Changing a Minibinder Against a DUF1830 Domain

The target is a DUF1830 domain-containing protein from the Terrabacteria group.

Target sequence: MKLNVFNQLIVFLQKLEGQEISYSLARHRNEAVMVTVAVPGERWEIEFLSDGTVEVEKFISNGEILGESALSELLSEYREPEYLAVR

Starting binder sequence: MKKKKSPDLFEILLDLIDDLAYGGEGFIEEYAKDDDDGEDYEEAEKKMEEAFKERTEEFKEMLGDDEEVVDAVEQLADFLLRNFKRRLRKRFKR

This is the structural model for those sequences.
Amino acid sequence: MKLNVFNQLIVFLQKLEGQEISYSLARHRNEAVMVTVAVPGERWEIEFLSDGTVEVEKFISNGEILGESALSELLSEYREPEYLAVR
Amino acid sequence: MKKKKSPDLFEILLDLIDDLAYGGEGFIEEYAKDDDDGEDYEEAEKKMEEAFKERTEEFKEMLGDDEEVVDAVEQLADFLLRNFKRRLRKRFKR
């Protein structure tokens, strides 16, 4: 039984609660619980795995608020599927 | 052996999280109406407390007499309940 992972999760959530930071919990995969945290300028995805490891991915904003034209940039920048080999 | 499908603690805790999180979101959405039934937030909190206790009891019965695990289940349920109560009250200010 992996009570240390559970205790790590609870301690983390207690810290978020103490700072009034909103979070969500979800099952992203069977061996992990994911905590998603959005704070000004950053979004964090923290996974607590059943084997006791913690995986963290942090997304940092560069602080720019862009206009609607940025949507075209997003779509054109990531429109390169690897389907060039026509059969 | 990994062939056995017996529930382990982590899967039980994940199931508890799923049940309580989806239930709590449902209470927030159902009782966050703009009509004029503002006192229903206190009723929603009471119903949420009752649902959380009932679900927690079911999980505790599955766990038998392992006191450390039972205590962990109670702590998690209590923490989630407080989190949803705060979110319910904050939604009132939107």

Every structure and effect described here is computed, and none rests on a binding measurement.

The first step changes the starting binder, which serves as the reference, from F to L at position 10 and from D to P at position 18. Its engagement with the target will likely be impaired. Neither design has a reliable placement on the target, so contacts cannot explain this uncertain result. Both positions lie in the first helix, which proline may disturb. The reference stays.

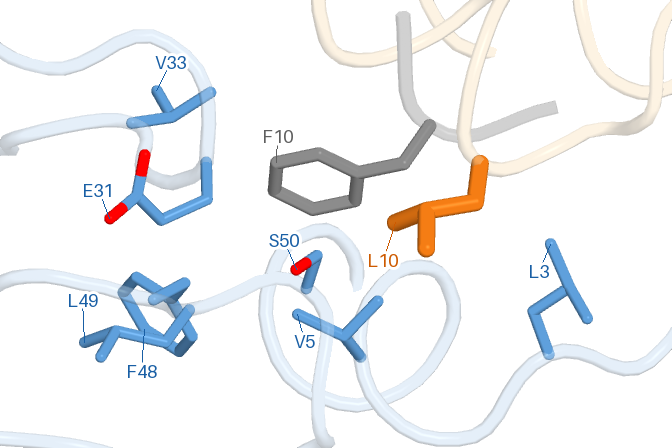
F to L at binder position 10 near target V5, E31, V33 and L49, with the old side chain gray, the new one orange and target residues blue. These views use one predicted model apiece and draw its polar contacts as dashes; the text goes by what most predictions agree on, which may be fewer bonds.

The next step changes the third helix: E to Y at position 68, F to H at 79 and R to Y at 82. Swapped into the reference, these changes make little difference to predicted binding. The binder still has no dependable position on the target, and they are set aside.

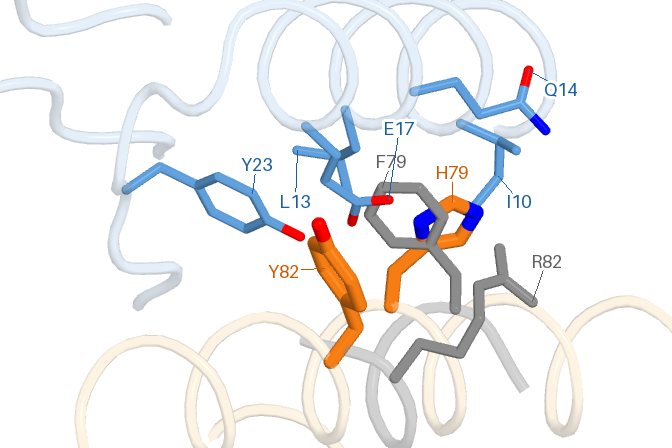
F to H at binder position 79 and R to Y at 82, with target I10, L13, Q14, E17 and Y23.

Consider R to H at position 82 with K to A at 90, which tends to leave predicted binding alone. Two positive charges leave the third helix, but the complex remains too uncertain to interpret. Neither change is kept.

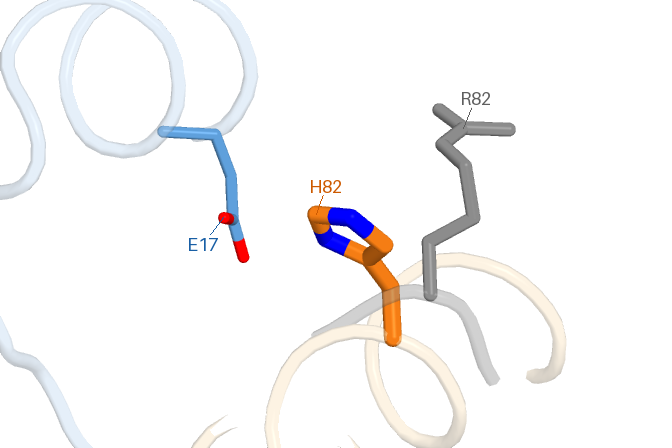
R to H at binder position 82, with target E17.

If the binder takes on V to E at position 69, F to S at 79 and R to N at 82, its predicted engagement stays about the same. Making the third helix more polar at 69 and 79 yields no convincing complex, and the reference stands.

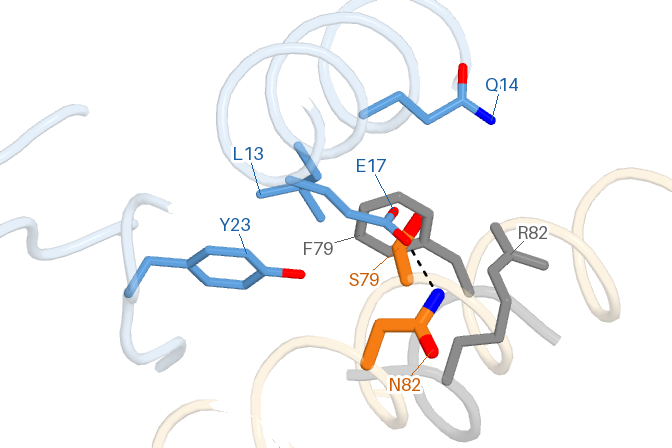
F to S at binder position 79 and R to N at 82, with target L13, Q14, E17 and Y23.

Made alone, K to N at position 90 does not appreciably alter computed binding. Like the earlier alanine, this neutral residue near the end of the third helix leaves the placement unresolved. It is dropped.

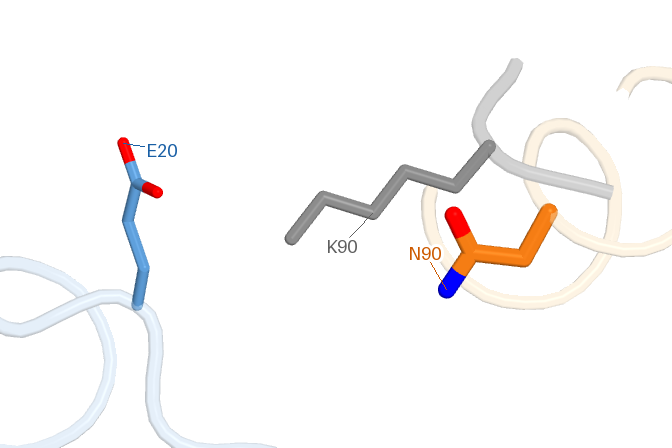
K to N at binder position 90, with target E20.

Now consider F to V at position 79, which improves predicted binding. A credible complex appears, with V79 resting against L13 and Q14 on a target helix. A compact, nonpolar side chain probably lets the helices approach where phenylalanine is too bulky. Histidine and serine, each tried with other changes, had no such effect. This design becomes the reference.

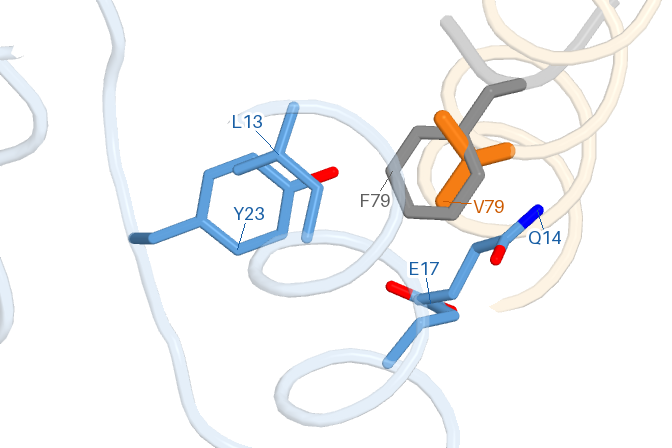
F to V at binder position 79, with target L13, Q14, E17 and Y23.

With L to Y at position 13 and L to F at 14, the binder's engagement will likely be preserved. In the first helix, Y13 keeps the leucine's contact with target F6 and also reaches target L3, while F14 lies against target R27 and V33 as L14 did. Binder D18 loses its salt bridge to target R27. There seems to be room for these rings but no net benefit, so the reference stays.

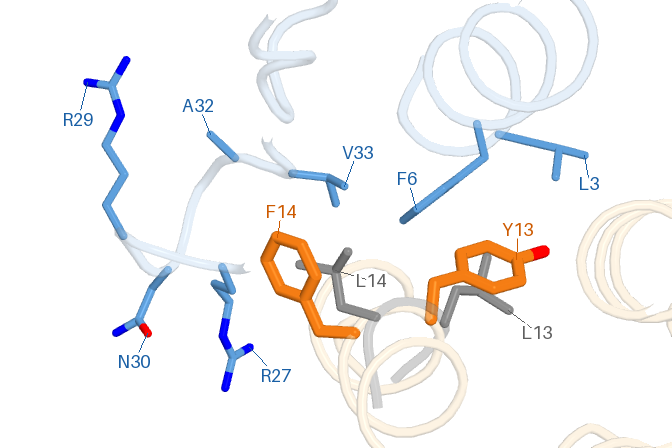
L to F at binder position 14 and L to Y at 13, with target L3, F6, R27 and V33.

Swapped into the reference, L to V at position 13 and V to A at 79 leave modelled binding much the same. V13 still touches target F6. A79 gives up the packing against target L13 and Q14 but makes a backbone hydrogen bond to target Y23. Elsewhere, binder E68 meets target L3, binder R87 meets target S22, and binder K90 bonds to the backbone of target E20. These gains may offset the lost packing, and the complex survives with another small, nonpolar residue at 79. Neither change is retained.

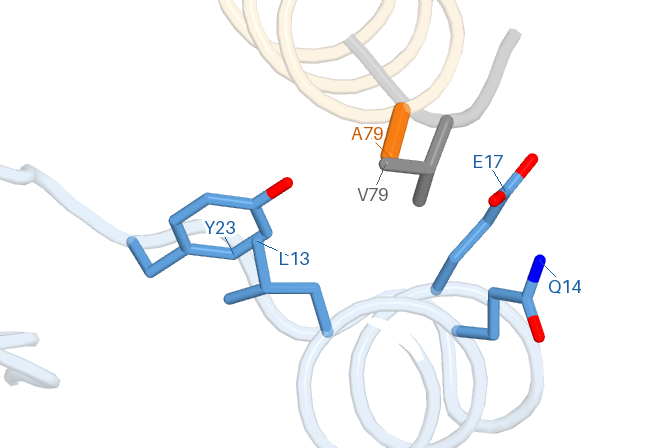
V to A at binder position 79, with target L13, Q14, E17 and Y23.

Take E to D at position 25, which tends to leave predicted binding where it is. Neither acid at this first-helix position holds a lasting contact with the target. Binder E68 again settles against target L3, without evident benefit, and the reference is unchanged.

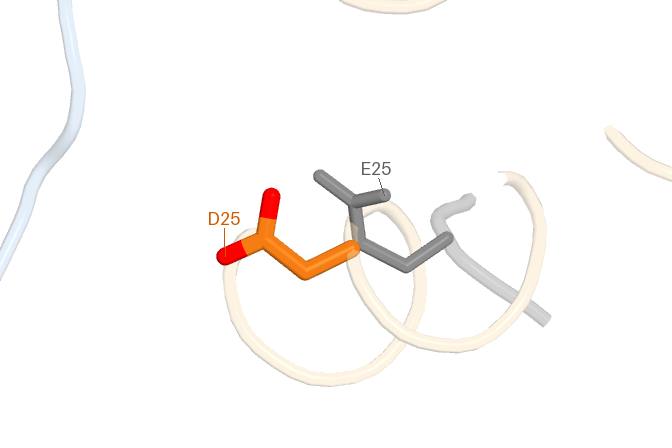
E to D at binder position 25, with no target residue close enough to draw.

If the binder takes on I to V at position 17 and R to K at 82, its engagement will likely be enhanced. I17 touched target F6 and L25, whereas the shorter V17 touches only L25. K82 lies against target E17 as the arginine did, keeping a positive charge beside that acid. Binder A21 now reaches target L25, and binder L80 reaches target Y23. The trimmed side chains may let both helices sit closer to the target strand, though their effects cannot be separated. Both changes enter the reference.

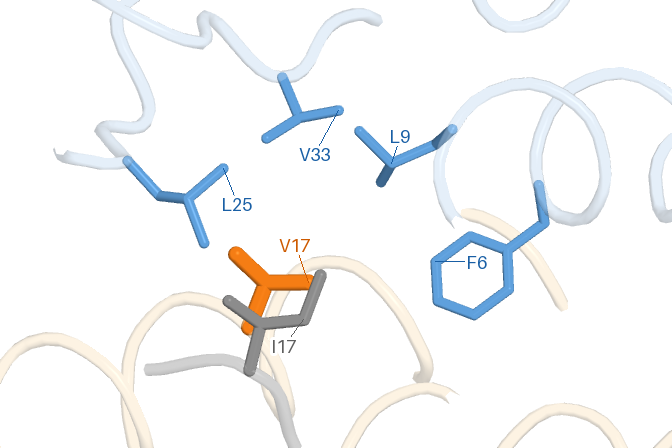
I to V at binder position 17, with target F6, L9, L25 and V33.

Introduced together, L to Y at position 14 and N to V at 83 severely impair predicted binding. The binder no longer has a reliable placement. L14 had nestled among target R27, N30, A32 and V33, while N83 lay against target Y23 and hydrogen-bonded to its backbone. Valine's side chain cannot make that bond. Since phenylalanine was tolerated at 14, losing the asparagine is a plausible cause, but the tyrosine's hydroxyl could also fit poorly. Both changes are discarded.

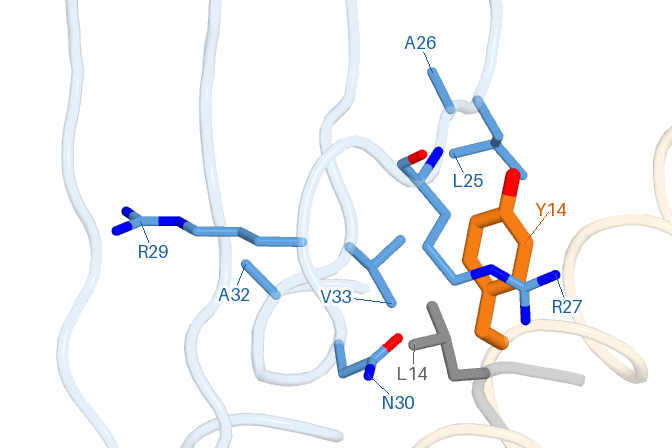
L to Y at binder position 14, with target R27, N30, A32 and V33.

Next consider F to Y at position 84, which improves computed binding. Neither ring at this third-helix position makes a persistent contact with the target, although binder K90 gains a hydrogen bond to target S22. The effect is presumably indirect, and the contacts do not show how it arises. Y84 joins the reference.

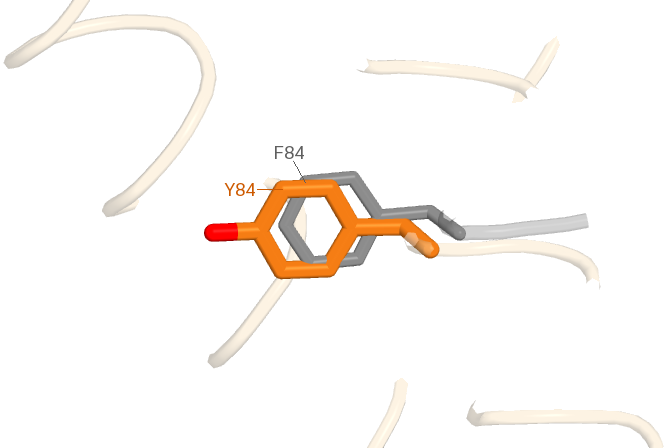
F to Y at binder position 84, with no target residue close enough to draw.

Given E to D at position 68, the binder will likely engage the target much as before. The glutamate has no stable contact in this reference, and the aspartate only grazes target L3. An acid has little to offer a leucine, which may be why its length hardly matters. E68 stays.

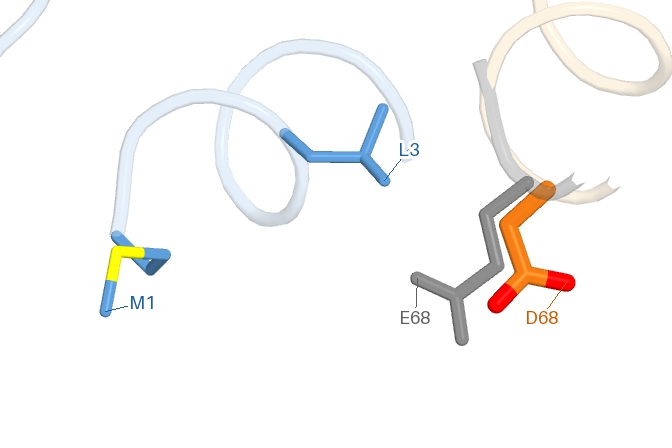
E to D at binder position 68, with target M1 and L3.

Swapped into the reference, F to W at position 10, L to A at 14 and A to I at 72 boost predicted binding. F10 sat among target V5, E31, A32, L49 and S50. W10 keeps those neighbors, adds target F6 and V33, and hydrogen-bonds to the backbone of target N30, something a phenylalanine ring cannot do. A14 retains the contact with target R27 but withdraws from N30 and V33, so it may make room for the tryptophan. Position 72 trades alanine's contact with target F6 for isoleucine's contacts with the nonpolar target L3 and I10. The gain comes despite the loss of binder D18's salt bridge to target R27. No single change can be credited, and all three are carried forward.

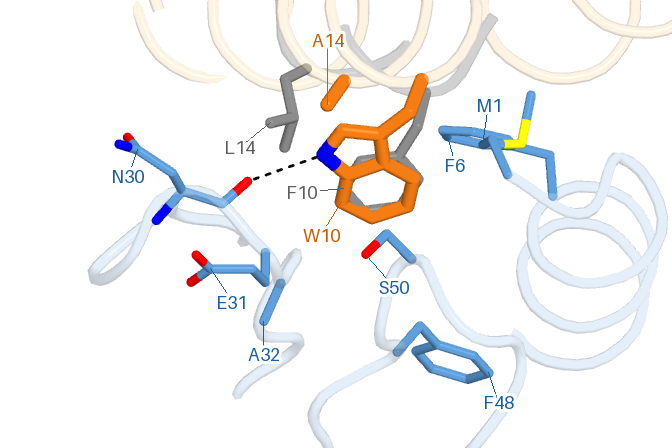
F to W at binder position 10 and L to A at 14, with target F6, N30, E31, A32 and S50.

Consider S to E at position 6 with E to D at 11, which tends to leave modelled binding alone. Position 6, in a loop, makes no lasting contact with either residue. D11 forms a salt bridge with target R27 that E11 lacked, and binder D18 bonds to that arginine's backbone. Such polar contacts may add little because water competes for them. The reference is kept.

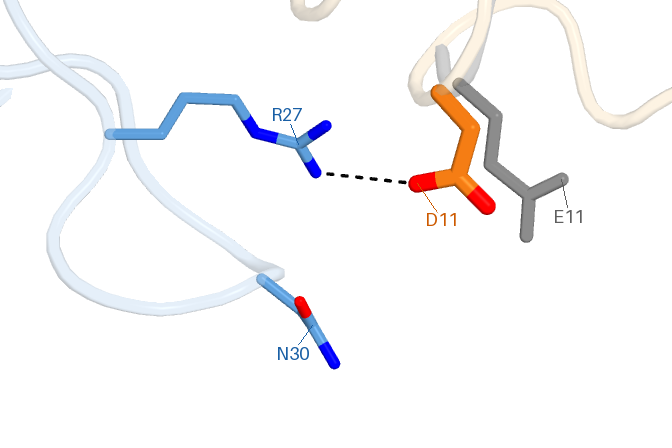
E to D at binder position 11, with target R27 and N30.

If the binder takes on G to E at position 38, its engagement will likely be preserved. This loop position has no steady contact before or after. Binder E11 gains a salt bridge to target R27, again without a clear benefit, and the change is not kept.

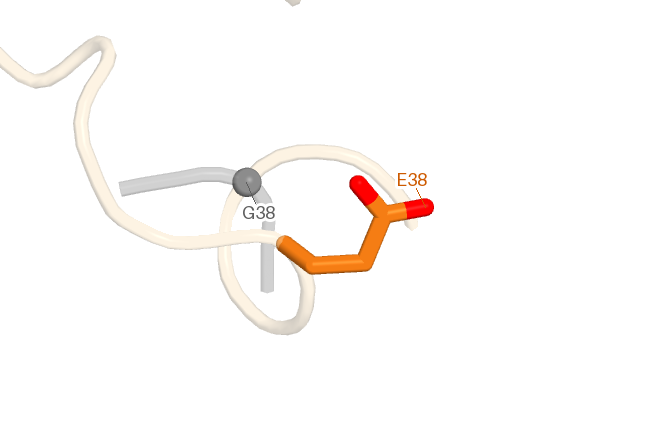
G to E at binder position 38, with no target residue close enough to draw.

The best design overall carries W10, A14, V17, I72, V79, K82 and Y84. It is predicted to bind far better than the start, with a confidently modelled interface.

Final sequence: MKKKKSPDLWEILADLVDDLAYGGEGFIEEYAKDDDDGEDYEEAEKKMEEAFKERTEEFKEMLGDDEEVVDIVEQLADVLLKNYKRRLRKRFKR

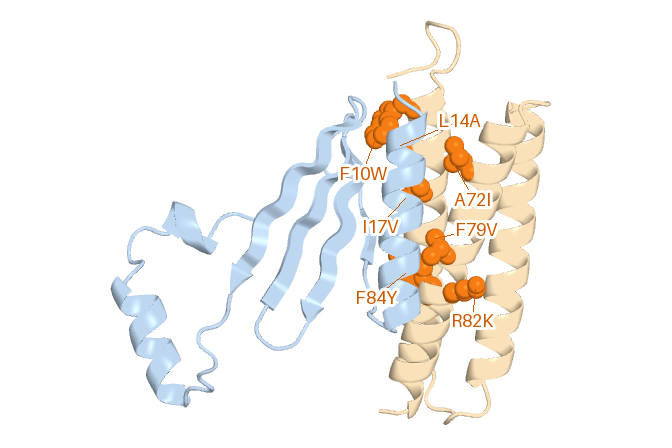
The whole final complex, with the target pale blue, the binder pale orange and the side chains that differ from the start as orange spheres.

The predictions favor a binder that covers this target's nonpolar surface with two helices. On the first, they favor a large aromatic at position 10, ideally one that can bond to the backbone of target N30, paired with a small residue at 14. Nonpolar residues at 9 and 13 cover target L3 and F6, and compact ones at 17 and 21 meet target L25. An acid such as binder D15 complements target R27, though additional salt bridges there bring no clear gain.

On the third helix, the predictions favor a small, nonpolar side chain at 79 against target L13 and Q14, the clearest lesson from a single change. Aliphatic residues at 69, 72 and 76 cover target L3 and I10, and leucine at 80 meets target Y23 and L25. Binder N83 and R87 bond to the backbone of target Y23, binder K82 and R86 place positive charge by target E17, and tyrosine is preferred to phenylalanine at 84. The predictions argue against a bulky ring at 79, against combining Y14 with V83 and, less firmly, against combining L10 with P18.